Biochemist: The target is a nuclear transport factor 2 family protein from Actinomycetota: MGLETLQVHHRHPDSRWSTERSERARVAPVPTLPDGLSDHPARAASIASMTAVEAGNREEWLALFADDAVVQDPIGVSPLDPTGFGHRGKDAIASFYDSVIAPNVVRFAVRESWEAGVEVANVGRITTTMPDGTVVHTDGVFTYRLDDEGKVAALRAYWSIDRLTFG

The starting design is a nanobody: QVKLQESGGGLVQPGESLTLSCAVSVRNFKRALLGWYRQAPGKQREMVASINAAGKTNYLDSVKGRFTVSRDNTKNTVKLQMNSLKPEDTAIYYCNAKRFLGYFLEGYWGQGTQVTVSS

Co-folded model of the target and the binder:
């Protein structure tokens, strides 16, 4: 909601921003979210996660996770997780980001968001544009659970390869 | 070796029908994302129809109701039934199959088959 306002005042002290990143950040995409969402720590973490991914901010994304966090995206055995046990710990999560997220342009559209306890479930669509121009849609449920320190302890995504569609 | 072989193109009159077929030699065909694309002279390639592993289809708006994509997991084929053809449908039609190879969604293309609808 205020990202366009921040982009108007976008003189950042963050030395990681190049001229190209500053220009991209000025017009950077933001996740599509429903109106009227309450302030909840897990929802805020999920929005920070989606925002970092859409902006290509690797270090900001990785910083959201606990040291012993797990990412299951998708849950279960798949080409993205051959053992089905998940990407566990910061090194494995970073490898997942570099292999699956970083090469692509990713946009999020959340149509429902439900909180409970220290968790949130977001129902929506991920649209991935690959370097060759291929557009793939991933419809599913994406859950985030926080630890006692407010870090993401688990990101679990309910989708399957068989349900991917072309855009 | 991955091979995609299109057939069924040709010259037809407006309002006629054609069936395109593509024989797809790819491992784990039943999990592949399949599609038909077309490219008219001077235009960008566009997706015409797609069908995923679960059988869900998507269509270019201008062909909805006229074209039907289908897959046969026993024969490893994907077909495009094209009804009520219009001169605007004139293009080279390409079969495409995508599958995961590790983390990468790798795409494979056929050589294309010409469809010409006389004006």
């Amino acid at each position: 909601m205020g990202l366009e306002t921040l982009q108007v005042h976008h003189r950042h002290p963050d030395s990681r921003w190049s001229t190209e990143r500053s220009e991209r950040a000025r017009v950077a995409p933001v996740p599509t979210l429903p109106d009227g969402l309450s302030d909840h720590p897990a929802r805020a973490a999920s929005i920070a996660s989606m925002t970092a991914v859409e902006a290509g901010n690797r270090e900001e994304w990785l910083a959201l996770f606990a040291d012993d966090a797990v990412v299951q995206d998708p849950i279960g055995v798949s080409p993205l997780d051959p053992t089905g046990f998940g990407h566990r710990g910061k090194d494995a999560i970073a490898s997942f980001y570099d292999s699956v997220i970083a090469p692509n342009v990713v946009r999020f559209a959340v149509r429902e968001s439900w909180e409970a306890g220290v968790e949130v479930a977001n129902v929506g669509r991920i649209t991935t544009t690959m370097p060759d121009g291929t557009v793939v849609h991933t419809d599913g449920v994406f859950t985030y659970r926080l630890d006692d320190e407010g870090k993401v302890a688990a990101l679990r995504a309910y989708w399957s390869i068989d349900r991917l569609t072309f855009g | 070796q991955v091979k995609l072989q299109e057939s069924g193109g040709g010259l037809v009159q407006p309002g006629e029908s054609l069936t395109l077929s593509c024989a797809v030699s790819v491992r784990n065909f039943k999990r592949a994302l399949l599609g038909w694309y077309r490219q008219a002279p001077g235009k960008q390639r566009e997706m015409v129809a797609s069908i995923n592993a679960a059988g869900k289809t998507n269509y270019l708006d201008s062909v909805k109701g006229r074209f039907t994509v289908s897959r046969d997991n026993t024969k490893n084929t994907v077909k495009l039934q094209m009804n009520s053809l219009k001169p605007e449908d004139t293009a080279i039609y390409y079969c495409n199959a995508k599958r995961f190879l590790g983390y990468f969604l790798e795409g494979y293309w056929g050589q294309g088959t010409q469809v010409t609808v006389s004006s």

How does it sit on the target?

Structural biologist: It lies mainly along the target's C-terminal loop. With each chain numbered sequentially, the binder's Arg31 in CDR1 forms a salt bridge with target Asp162, while Leu33 rests against target Leu164 and Phe166. In CDR2, Ser50 meets target Phe166, Ala53 meets Asp162, and Asn52 and Ala54 hydrogen-bond to the loop's backbone. CDR3 covers a largely hydrophobic surface using Lys98, Phe100, Tyr103 and Leu105. Every structure and every verdict on binding here comes from prediction, with nothing measured.

Biochemist: Call the best design so far the baseline. What does the first trial, R31Y, do to it?

Structural biologist: The predicted effect is negative. The binder's Arg31 pairs with target Asp162, and tyrosine has no positive charge to offer that carboxylate. Losing the salt bridge is a plausible cause, though the variant has no reliable pose to confirm it.

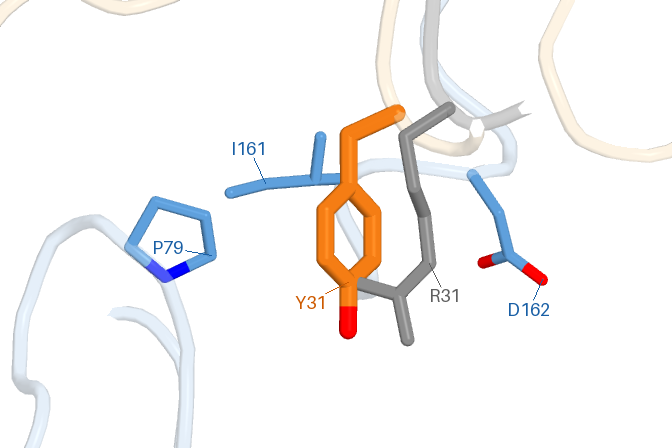
R31Y near target Pro79, Ile161 and Asp162, with the old side chain gray, the new one orange and target residues blue. Here and below, any dashes link polar atoms that lie close in one sampled model; the text goes by what most predictions agree on, which may be fewer bonds.

Biochemist: What about R31H/L33V/Y103Q/L105D?

Structural biologist: It ranks worse, and its placement is uncertain. Mostly neutral histidine replaces the partner of target Asp162, valine shortens the reach toward Leu164 and Phe166, glutamine replaces the ring against Leu80, and aspartate puts a charge where leucine meets Met130. The blame can't be pinned on any one mutation.

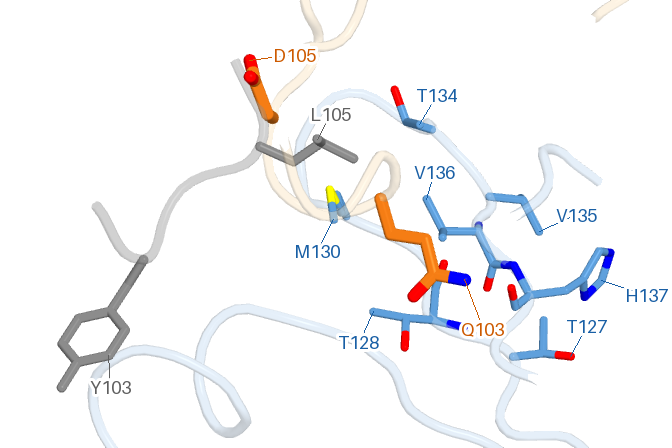
Y103Q/L105D laid onto the earlier pose, near target Met130, Thr134 and Val136.

Biochemist: And R31D alone?

Structural biologist: By the model, it is less likely to bind. No dependable pose emerges, but an acid replacing the binder's arginine would give up the salt bridge and might repel target Asp162.

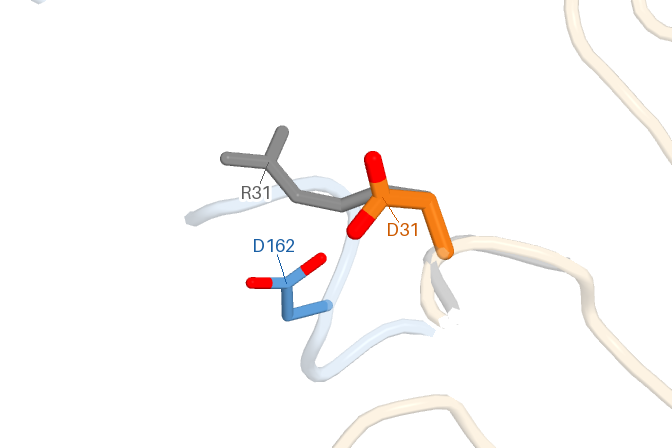
R31D laid onto the earlier pose, beside target Asp162.

Biochemist: How does Y103K fare?

Structural biologist: It ranks about the same, so the baseline stays. The binder's Tyr103 lies against target Leu80, Ser99 and Val100, whereas lysine keeps only Leu80. The ring's broader contact apparently adds little.

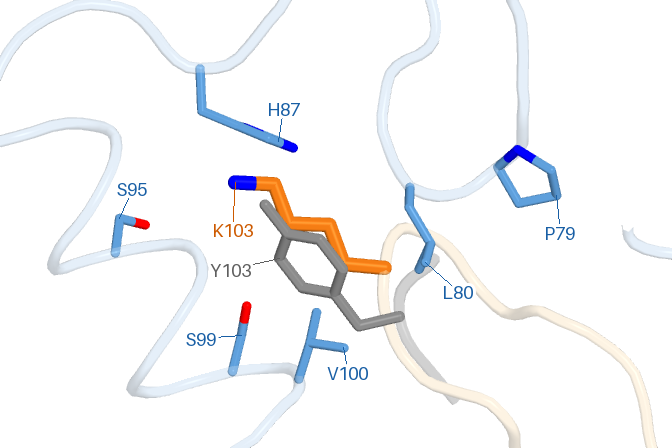
Y103K with target Leu80, Ser99 and Val100.

Biochemist: What happens with N58Y/F100I/G102N/Y103L?

Structural biologist: The predicted effect is negative. In the baseline, Phe100 nestles among target Pro79, Leu80, Ile161 and Leu164, while the binder's Asn58 and Gly102 only graze the surface. Isoleucine may fill that hydrophobic patch less well, but with simultaneous mutations and no trustworthy pose, that remains a guess.

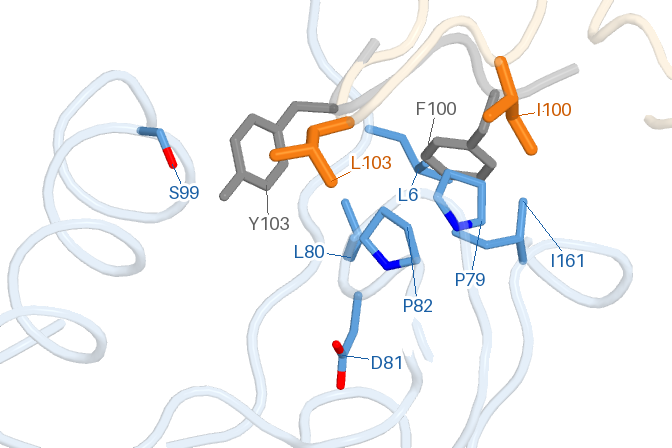
F100I/Y103L with target Pro79, Leu80, Ser99 and Ile161.

Biochemist: And K56E?

Structural biologist: It ranks far better and becomes the baseline. Lys56 in CDR2 merely brushes target Thr165, but glutamate forms a salt bridge with target Arg163. The binder's Asn52 now also lies against Arg163, and Ala53 gains a backbone hydrogen bond with target Asp162. Matching the arginine's charge seems to settle CDR2 onto the loop.

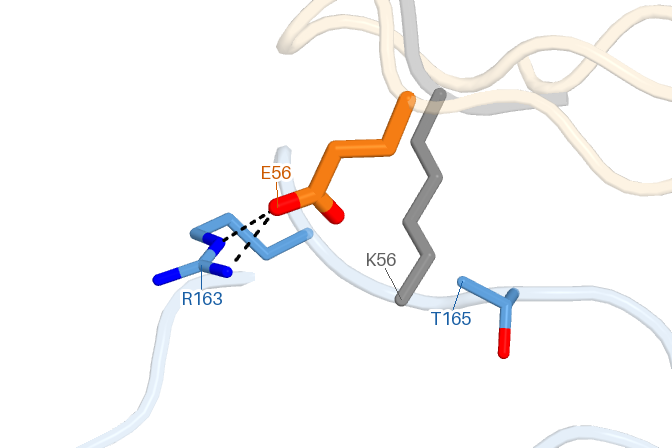
K56E with target Arg163 and Thr165.

Biochemist: With Glu56 in place, what does N52R do?

Structural biologist: Its predicted effect is strongly negative. The binder's Asn52 hydrogen-bonds to the backbone of target Arg163 and Leu164, a job suited to a short amide. Arginine is probably too long to reproduce that geometry, although the variant can't be placed with confidence.

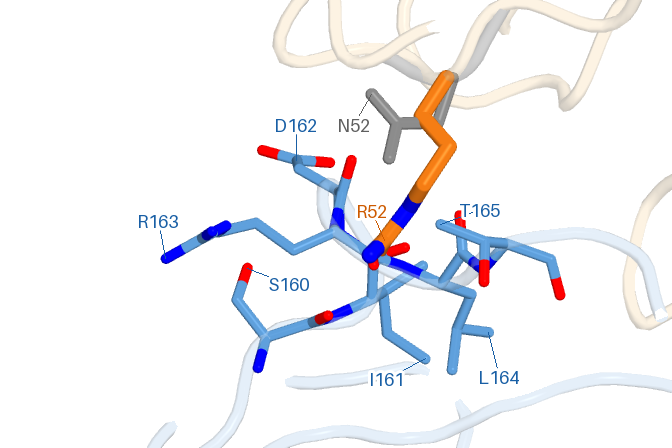
N52R laid onto the earlier pose, with target residues Ser160 through Thr165.

Biochemist: What about L33Y?

Structural biologist: The model makes it far more likely to bind, and it is carried forward. Tyrosine keeps this CDR1 position's contact with target Leu164 and Phe166 and adds a hydrogen bond to the backbone of Ile161. Nearby, the binder's Ser50 trades packing against target Phe166 for a hydrogen bond to its backbone, Leu105 reaches Phe166, and Ala54 settles against Asp162. A ring tipped with a hydroxyl appears to suit a site where hydrophobic side chains border available backbone.

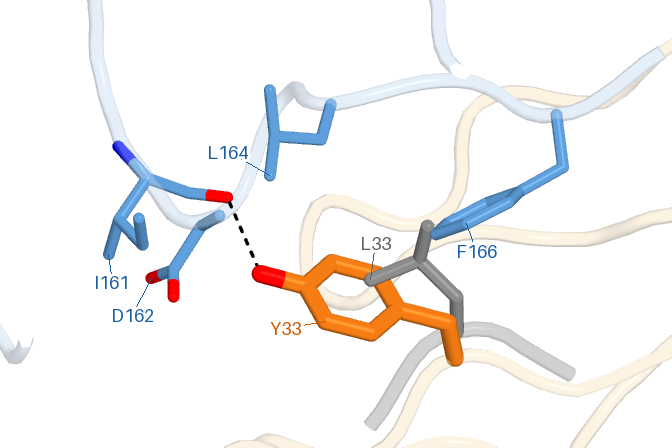
L33Y with target Ile161, Asp162, Leu164 and Phe166.

Biochemist: How does G107S compare?

Structural biologist: The ranking is essentially unchanged, and the baseline stays. Neither glycine nor serine makes a lasting target contact from this CDR3 position.

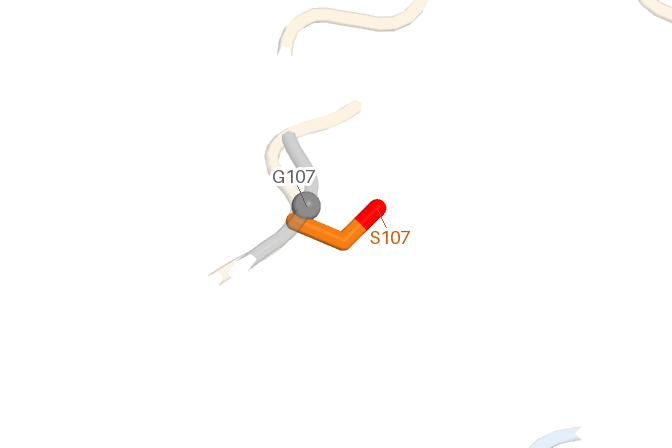
G107S, with no target residue close enough to draw.

Biochemist: And L101E?

Structural biologist: The predicted effect is neutral, so it isn't kept. Neither side chain engages the target consistently from this spot in CDR3. The binder's Asn58 loses a hydrogen bond to the backbone of target Phe166, at no evident cost.

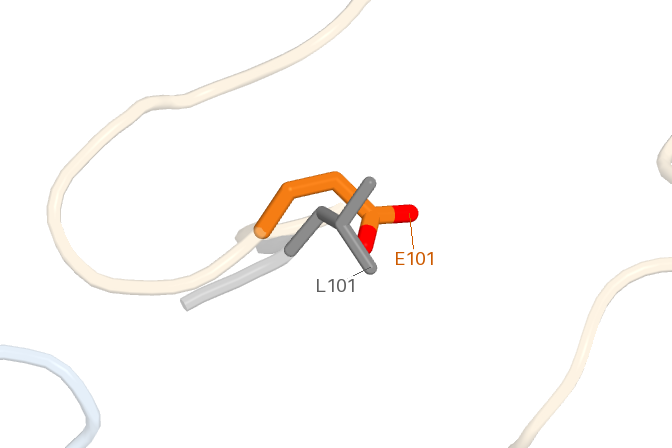
L101E, with no target residue within drawing range.

Biochemist: What comes of R31K/A54S/Y103V/G107S?

Structural biologist: It ranks about level with the baseline, which stays. Lysine preserves the salt bridge to target Asp162, and Ser54 keeps the backbone hydrogen bond to that residue, though not alanine's packing. Val103 touches target Leu80 where tyrosine touches Ser99, and Ser107 skims target Asp132. Conserving the polar contacts may explain the tolerance.

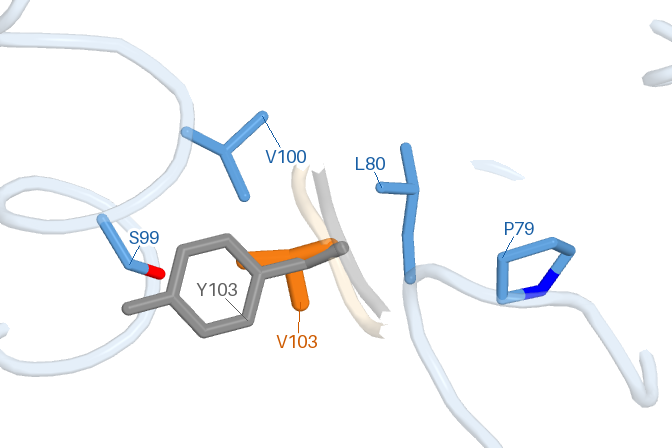
Y103V with target Pro79, Leu80, Ser99 and Val100.

Biochemist: What does G102S do?

Structural biologist: It makes no real difference to the prediction and is left behind. Glycine and serine alike only graze target Pro79 from CDR3.

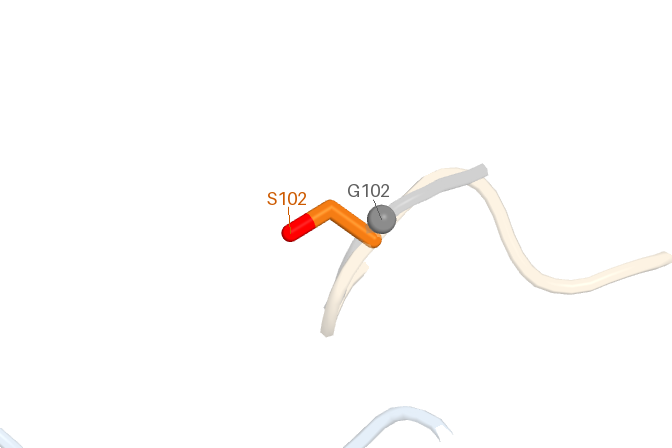
G102S, with no target residue near enough to show.

Biochemist: And A54E?

Structural biologist: That ranks far worse. The binder's Ala54 sits against target Asp162, their backbones hydrogen-bonded. Glutamate holds no steady contact, and the nanobody adopts a different pose. Since serine is tolerated in the earlier combination, the likely trouble is a larger, negative side chain beside the target's acid.

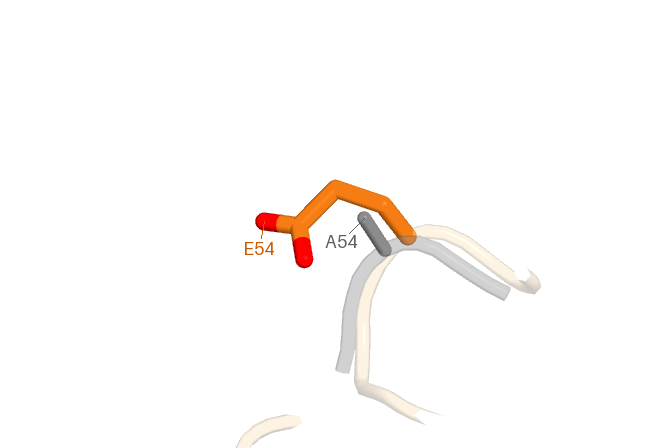
A54E, with the old binder laid onto the new pose and no target residue close enough to draw.

Biochemist: How about A32L/A53R/F104N/G107S?

Structural biologist: The predicted effect is positive, and the whole set enters the baseline. Arg53 keeps alanine's packing and backbone hydrogen bond with target Asp162 and adds a salt bridge, while the binder's Arg31 loses its hold on that aspartate. Positions 32 and 104 have no stable target contact before or after, and Ser107 just brushes target Asp132. Arg53 is the most visible candidate, but this trial doesn't isolate it.

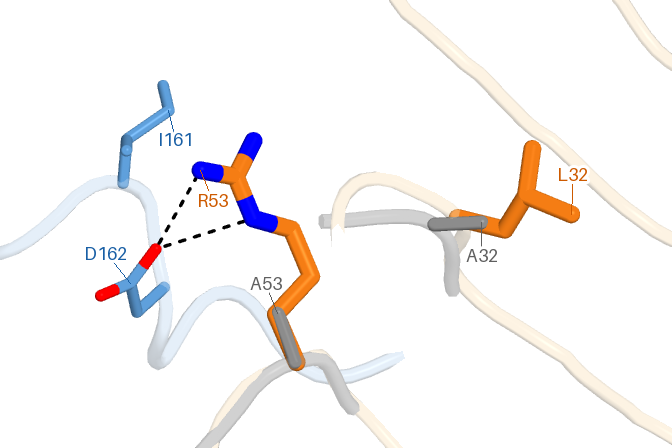
A32L/A53R with target Ile161 and Asp162.

Biochemist: What does N52K do on that baseline?

Structural biologist: By the model, binding becomes far less likely. Lysine lies against target Arg163 and Thr165 but loses asparagine's hydrogen bonds to the backbone of Arg163 and Leu164. Its binder neighbours suffer too: Arg53 loses its backbone bond to target Asp162, and Ala54 and Glu56 lose packing. Together with N52R, this suggests that a long, positive side chain here disrupts the close fit of CDR2.

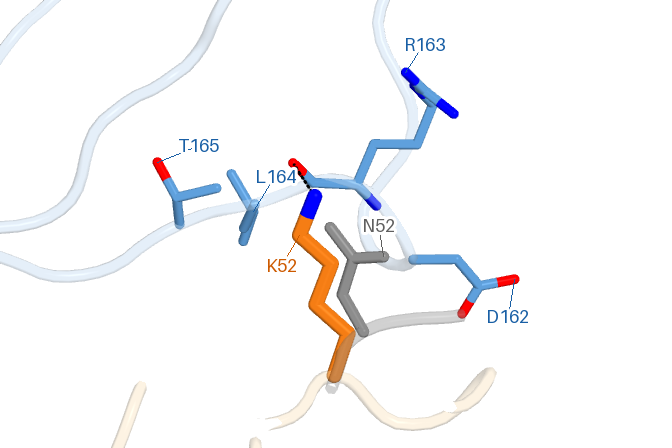
N52K with target Asp162, Arg163, Leu164 and Thr165.

Biochemist: And Y103R?

Structural biologist: It ranks much the same and isn't adopted. Arginine keeps the contact with target Leu80 and exchanges tyrosine's packing against Ser99 and Val100 for a hydrogen bond to Ser99, with no apparent net gain.

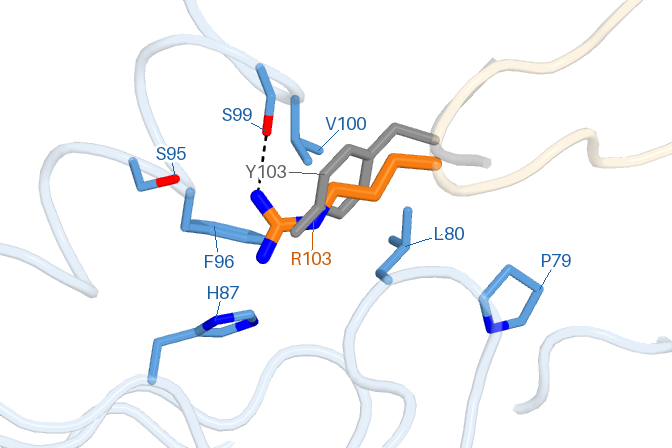
Y103R with target Leu80, Ser99 and Val100.

Biochemist: What about R53N?

Structural biologist: The design ranks worse. Asparagine still touches target Asp162 and hydrogen-bonds to it, but the salt bridge and the bond between the backbones are gone, as is packing by the binder's Ala54. This single mutation supports a role for Arg53 in this baseline, plausibly through its charge.

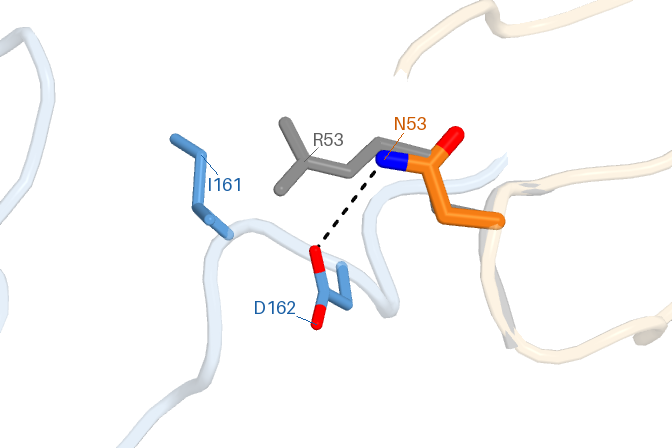
R53N with target Ile161 and Asp162.

Biochemist: And Y103G?

Structural biologist: The predicted effect is neutral, leaving the baseline as it is. Tyrosine's packing against target Leu80, Ser99 and Val100 gives way to a glancing touch on Pro79 and Leu80, and the binder's Ala54 loses its packing on target Asp162. Along with the lysine and arginine results, this implies that the ring is dispensable, however well placed it looks.

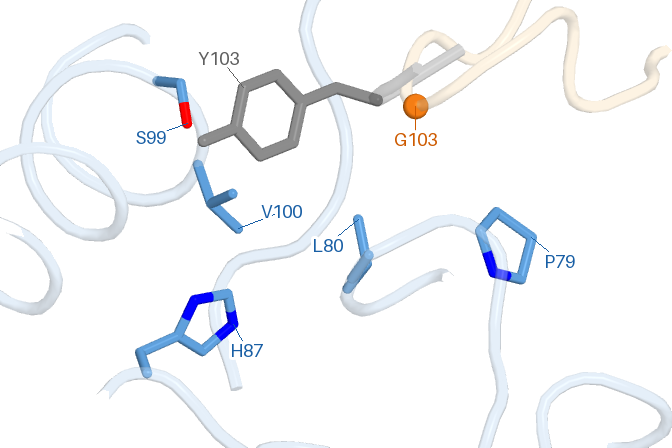
Y103G with target Pro79, Leu80, Ser99 and Val100.

Biochemist: Which design is best overall?

Structural biologist: The one carrying A32L/L33Y/A53R/K56E/F104N/G107S. It ranks far better than the start, and its interface is predicted with confidence. Its sequence is: QVKLQESGGGLVQPGESLTLSCAVSVRNFKRLYLGWYRQAPGKQREMVASINRAGETNYLDSVKGRFTVSRDNTKNTVKLQMNSLKPEDTAIYYCNAKRFLGYNLESYWGQGTQVTVSS

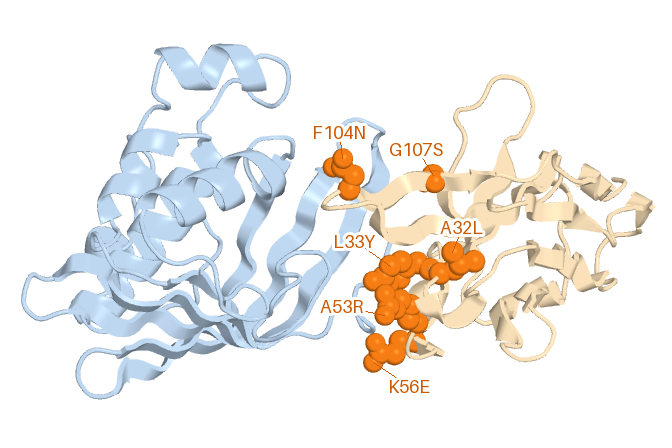
The whole final complex, with the target pale blue, the binder pale orange and side chains that differ from the start as orange spheres.

Biochemist: So what does this target want from a binder?

Structural biologist: The predictions favor matching both the charges and the backbone of its C-terminal loop. That means an acid at binder position 56 for target Arg163, and a positive partner for target Asp162, supplied first by Arg31 and later by Arg53. They also favor the short amide of Asn52 and a small residue at 54 for close backbone hydrogen bonding, plus Tyr33 to combine packing on target Leu164 and Phe166 with a bond to Ile161.

In the modelled complex, the binder's Met47, Lys98 and Leu105 also surround target Phe166, Ser50 and Asn58 bond to its backbone, and Phe100 covers target Pro79, Ile161 and Leu164, though none of these binder positions is tested alone. Positions 101, 102 and 107 tolerate the single mutations tried, and 103 even tolerates losing its side chain. The predictions argue against long, positive residues at 52, glutamate at 54, and leaving target Asp162 without a positively charged partner.